# Nanobody mutations against ribosomal protein uL4

The target is uL4, a protein of the large ribosomal subunit of *Dinoroseobacter shibae*. Its site combines an N-terminal strand and adjoining loop with two helix ends, mixing hydrophobic side chains, acidic groups and accessible backbone.

Target: MKLDVIKLDGEAAGSVELDEALFGLEPRADILHRVVRWQRNKAQAGTHKVKTRSEVSYSTKKIYRQKGTGGARHGARSAPIFRKGGIYKGPTPRSHAHDLPKKFRKLGLKHALSAKAKAGELVVIDMATSEGKTATLAKQIKNLGWKRALVIDGAQVDAGFAKAAANIDTLDVLPSMGANVYDILKRDTLVLTKAGVEALEARLK

Starting nanobody: QLQLVESGGGLVQAGGSMRLSCAASRNVYQFEVGWHRQAPGKQRELVAKIRLGSIDYADSVKGRFTISRDNTKNTVYLQMNSLKVEDTAVYYCAAWGLVSEETYWGQGTQVTVSS

This is the structural model for those sequences.
């Protein structure tokens, strides 16, 4: 499917071809609700994406010790403590009983993108760049008529844009890896940069 | 669901001017928005349409009518100048979703041009 591309100043900037496997699905509310519920439950747990191993292990170890399975305490206390988390490439978070499979999370994201596209709530811009002045960016988004917008960029967000957007409560910006179903559905307008489109297509293959 | 509400119609003398408004319930960036008209006993015909990168007019209104968009109000306007009696019709706002491929219609507004 083909969508028009605009600049932040409102001028036309050509068009982009969107992958129908990502943006052309028939939205399924059951899939979207399940992913949103998972996201909200995970956020209420107050867990960071990666905890220090000692913090997680300490809590788990305490629970198991009280329930009578203690015995390996000496090994956990003395040897691994000298190795800090993050020396090796970071571990993935562990699944809990309510975690969703990675493939289902990707499917949910495809359905969220498709829902925004079908509703006509998807806008593609060429670039999300700014000199860092909030007043200038706020005027641009007002002239574009965006009420509550989420901008998803490529691998990195322009530093000037992020600085300018930070003080605009109706505008948020994420890199492509930060894209998630809850934030996409929560906003009135989903805005993708051309780099964001490419990065999401690569991520969701 | 997109809702469209027309306003600005009424009675005007030939040679006069009038502006129609089409207020959309949300932004229409990925829509082609247009004006159609239907004269008594005739088929509905396209008058003008606007998309981000283009504007198109029916030959019968070129140079007299101007379509424009105000994104801050989610509103599309049709400025009608040098009106003729043959411009008398019910004017409908329509929006075509580029992705959904659905057409949304307003209720229509009457324009009457008296000689």

All structures and binding effects here are computed predictions, not laboratory measurements. Residues are numbered sequentially along each chain, without an antibody scheme.

Initially, the binder's CDR1 lies against target residues around Gly120 and Leu144, CDR2 meets Asp4 and Ile6, and CDR3 reaches Met1, Leu3, Ala117 and Lys118. Each round is compared with the working design, the best so far.

## G53K

What happens when CDR2's Gly53 becomes lysine?

Predicted binding is weaker, and glycine stays. It only grazes target Ala12, and the mutant cannot be placed reliably, so contacts offer no explanation.

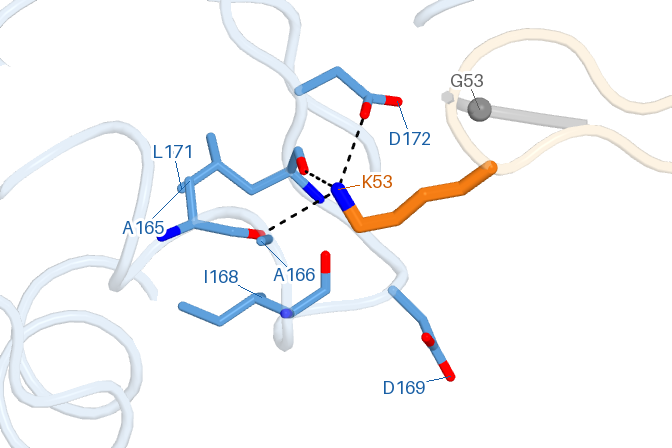
G53K near target Ile168 and Asp169, with the old binder overlaid on the new pose (old side chain gray, new orange, target residues blue). The close-ups each come from a single predicted structure, whose polar contacts are dashed; the text counts only contacts that most of the models share.

## Y29M+F31S

How does CDR1 fare with methionine and serine replacing two aromatics?

The pair ranks worse and is dropped. Binder Tyr29 rests against target Val123, Leu144 and Trp146 and hydrogen-bonds to nearby backbone, while binder Phe31 covers target Gly120. Losing those rings may matter, but the new pose is uncertain and neither mutation is isolated.

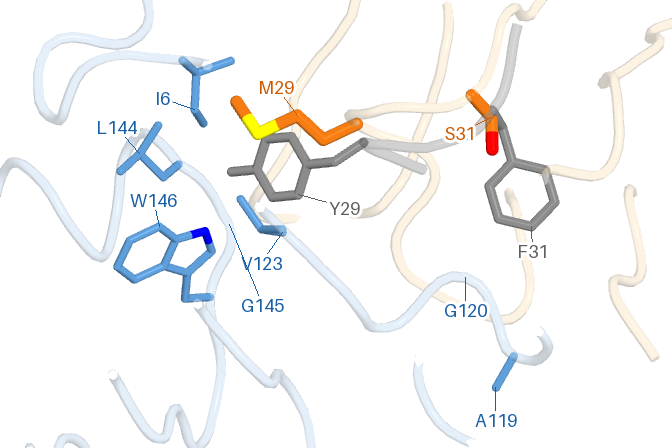
Y29M+F31S with target Gly120, Leu144 and Trp146.

## Q30H+L98A

What about histidine at CDR1 position 30 with alanine at CDR3 position 98?

The modelled interaction gets weaker, so neither is kept. Binder Gln30 touches target Leu3 and bonds to Leu122's backbone, while binder Leu98 brushes target Asp4. Without a dependable mutant pose, the cause stays open.

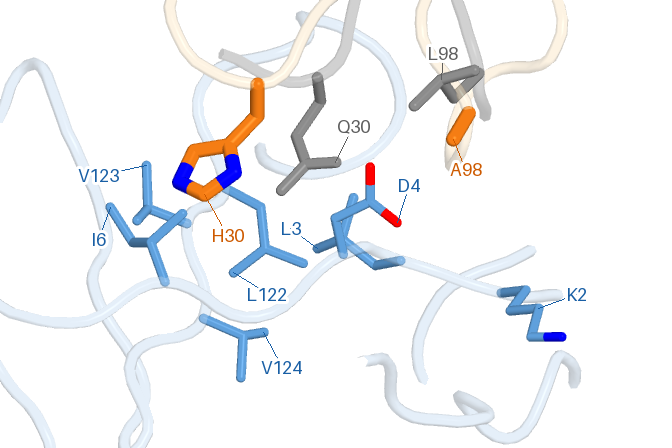
Q30H+L98A with target Leu3, Asp4 and Leu122.

## L98Q

What does glutamine do in place of binder Leu98?

Predicted binding is much stronger, and L98Q enters the working design. Where leucine hardly reaches target Asp4, glutamine lies against Leu3 and Asp4 and hydrogen-bonds to both the backbone and side chain of Asp4. Its amide probably satisfies polar groups that leucine cannot. Binder Gln30 also gains a bond to target Ala117's backbone.

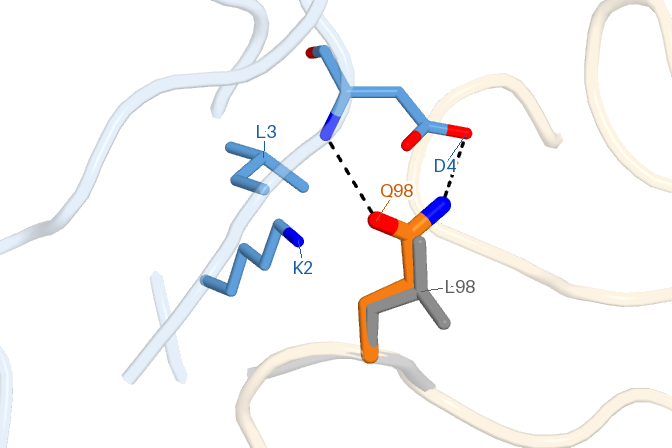
L98Q with target Lys2, Leu3 and Asp4, the old binder overlaid on the new pose.

## Y104Q

How does glutamine fare at CDR3's Tyr104?

It ranks worse, and tyrosine remains. Neither residue contacts the target steadily, yet the pose shifts and binder Gln30 loses target Ala117 and Gly120. Tyrosine may support the loop's shape indirectly.

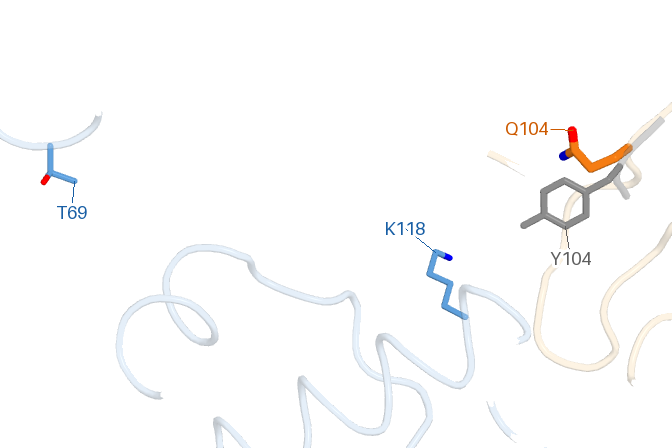
Y104Q with target Thr69 and Lys118.

## Y29L+G53K

What follows from pairing leucine at binder position 29 with lysine at 53?

The modelled interaction gets much stronger, and both are carried forward. Tyr29 by now rests on target Ile6 and Leu144, which leucine only skims. Lys53 forms a salt bridge with target Glu11, where glycine has no steady contact, and binder Asn27 gains bonds to the backbone of target Leu144 and Gly145. Since G53K alone ranks worse in the starting design, any benefit from lysine seems to depend on context.

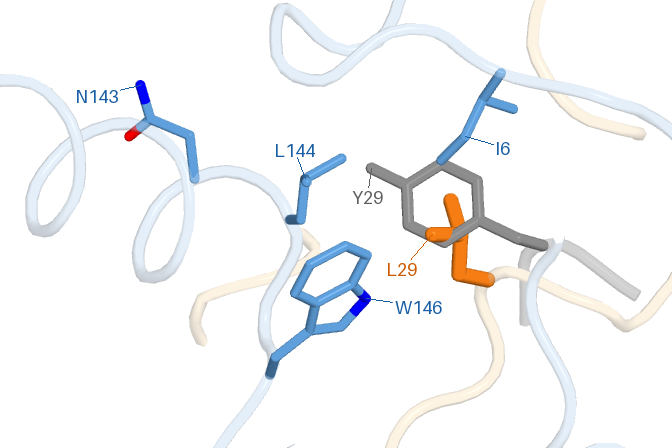
Y29L with target Ile6, Leu144 and Trp146.

## S100T

What if CDR3's Ser100 gains a methyl group, becoming threonine?

The mutation is predicted to be deleterious and is set aside. Both residues lean on target Lys118, but binder Val99 loses its contact there, perhaps because the branched neighbor nudges the loop.

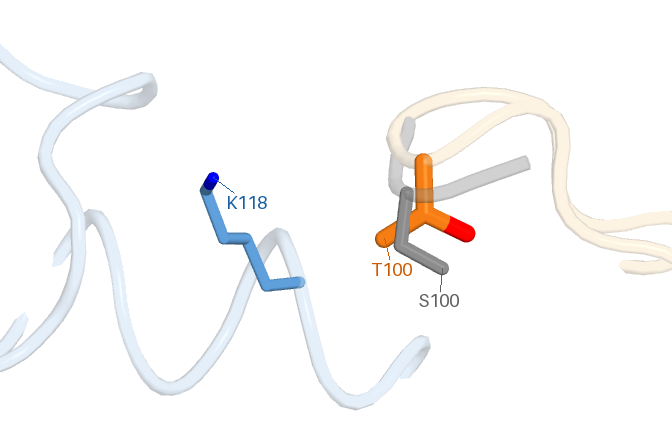
S100T with target Lys118.

## G97N

What comes of replacing CDR3's Gly97 with asparagine?

It ranks slightly better and joins the working design. Glycine has no lasting contact, whereas asparagine hydrogen-bonds to the backbone of target Lys118. That bond near a helix end plausibly supplies the small gain.

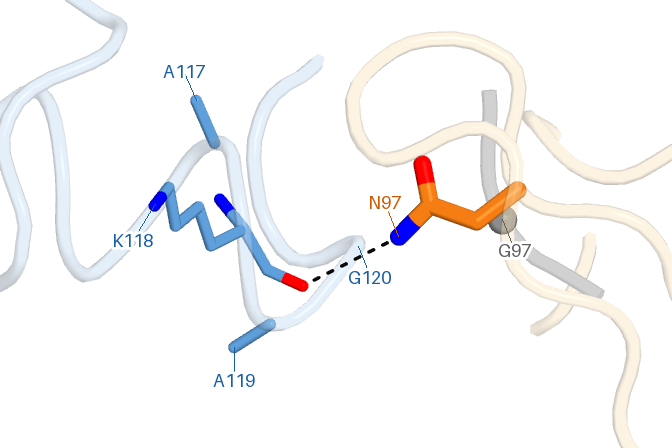
G97N with target Ala117 through Gly120.

## S100T

How does threonine at binder position 100 fare with Asn97 present?

It is predicted to be about neutral, so serine stays. Threonine sits more fully against target Lys118 than serine does, but the added contact brings no evident advantage.

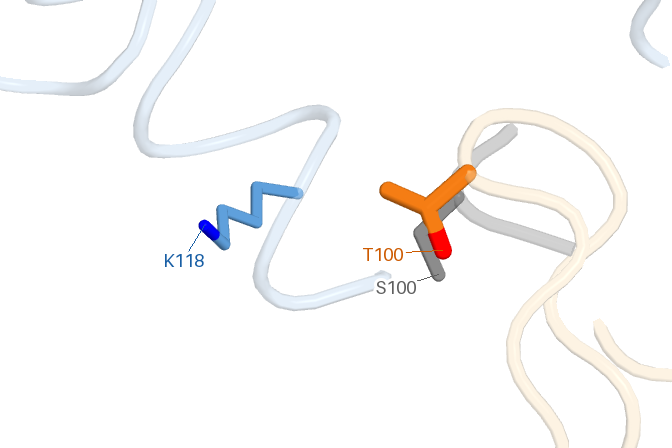
S100T beside target Lys118.

## N97E

What if binder Asn97 becomes glutamate?

Predicted binding is essentially unchanged, and asparagine is retained. The backbone bond to target Lys118 gives way to contact with Gly120, possibly an even trade.

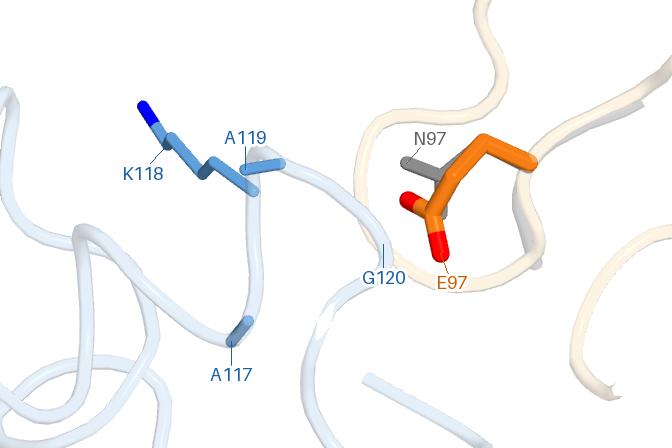
N97E with target Lys118 and Gly120.

## R26F+Q98N

What do phenylalanine at CDR1 position 26 and asparagine at CDR3 position 98 do together?

Predicted binding is much weaker, and both are discarded. Binder Arg26 bonds to target Ala119's backbone and touches Glu121, while phenylalanine merely grazes Gly120. The shorter amide at binder position 98 exchanges its bonds with target Asp4 for one to Lys2's backbone. Either loss could be responsible.

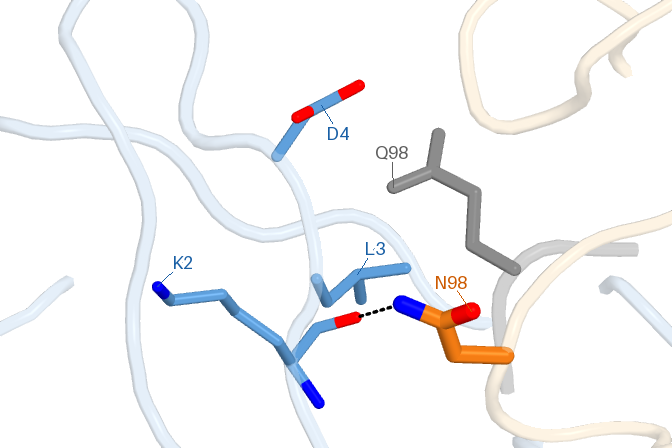
Q98N with target Lys2, Leu3 and Asp4.

## N97R

How does arginine compare with binder Asn97?

It ranks far worse and is not adopted. Asparagine bonds to target Lys118's backbone, but the arginine variant has no trustworthy placement. Crowding or repulsion from that lysine is conceivable, though unconfirmed.

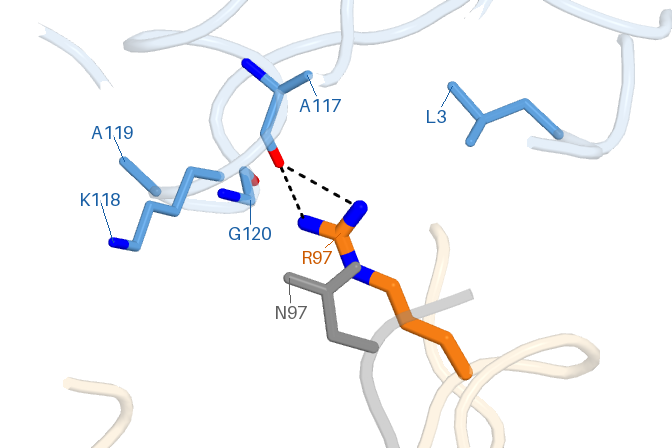
N97R with target Leu3, Ala117 and Lys118.

## Q30I

What happens when binder Gln30 becomes isoleucine?

The mutation is predicted to be beneficial and is kept. Glutamine at this stage touches target Leu3 and Val123 and bonds to Asp4's backbone. Isoleucine gives up the bond and nestles against Leu3 and Asp4, suggesting that a branched hydrophobic side chain fits this strand well.

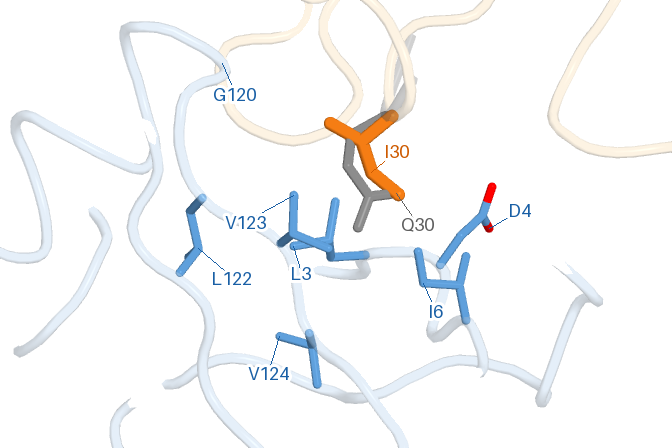
Q30I with target Leu3, Asp4 and Val123.

## I30S

What does serine do in place of binder Ile30?

The modelled interaction gets slightly weaker, so isoleucine stays. Serine trades contact with target Leu3 and Asp4 for backbone bonds to Gly120 and Leu122, which may compensate in part. Binder Arg26 also loses its bond to target Ala119.

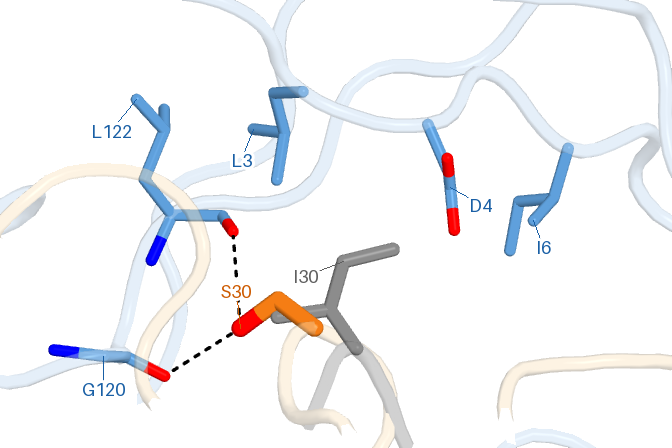
I30S with target Leu3, Gly120 and Leu122.

## V99E

What if CDR3's Val99 becomes glutamate?

This is predicted to be strongly deleterious, and valine remains. Valine sits among target Met1, Leu3 and Ala117. Glutamate loses Leu3, though it gains a backbone bond to Lys118. Placing a charge in this nonpolar patch probably costs more than the bond returns.

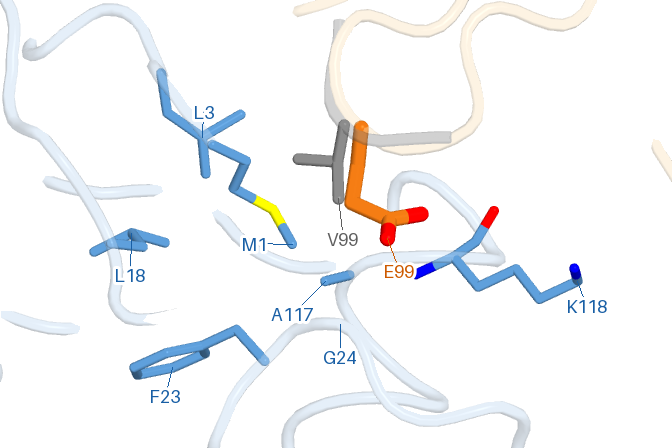
V99E with target Met1, Leu3, Ala117 and Lys118.

## I30T

How does threonine compare with binder Ile30?

It ranks about level, leaving the working design unchanged. Contact moves from target Leu3 and Asp4 to Val123. Threonine shares isoleucine's branching, which may explain why it substitutes better than serine.

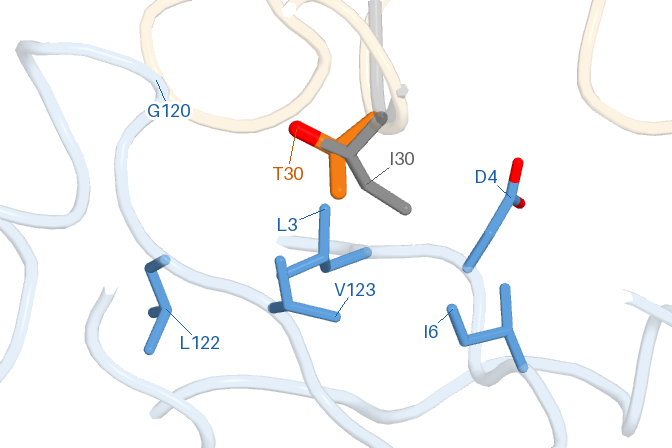
I30T with target Leu3, Asp4 and Val123.

## Y29L+Q30I+G53K+G97N+L98Q

The best design overall carries these mutations, ranks far better than the start and has a confidently predicted interface.

Its sequence: QLQLVESGGGLVQAGGSMRLSCAASRNVLIFEVGWHRQAPGKQRELVAKIRLKSIDYADSVKGRFTISRDNTKNTVYLQMNSLKVEDTAVYYCAAWNQVSEETYWGQGTQVTVSS

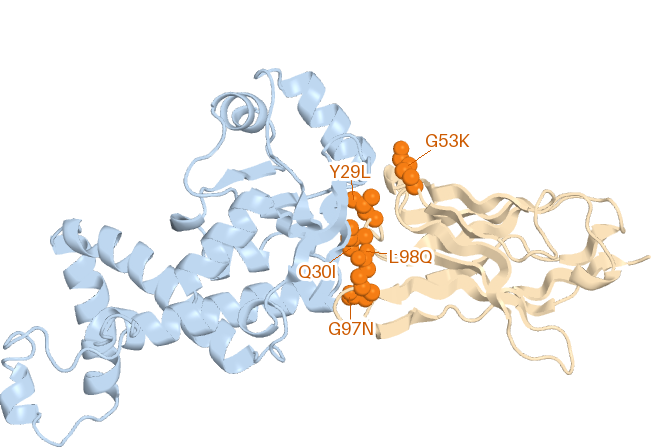
The final complex, with the target pale blue, the binder pale orange and side chains differing from the start as orange spheres.

What does this target want from a binder?

Along the target's first strand, the predictions favor glutamine at binder position 98 to hydrogen-bond with target Asp4, nonpolar Val99 against target Met1 and Leu3, and branched isoleucine or threonine at position 30. Binder Arg26, Arg51 and Lys53 pair with target Glu121, Asp4 and Glu11 respectively, although support for Lys53 comes only alongside Leu29 and Gln98. Binder Leu29 and Leu52 cover target Ile6, while binder Asn27 and Asn97 bond to backbone near the helix ends, with glutamate also tolerated at 97.

In the binder, the predictions disfavor glutamate at 99, arginine at 97, glutamine at 104, and the pairs R26F+Q98N, Y29M+F31S and Q30H+L98A. They also caution against trading a good hydrophobic fit for an extra hydrogen bond.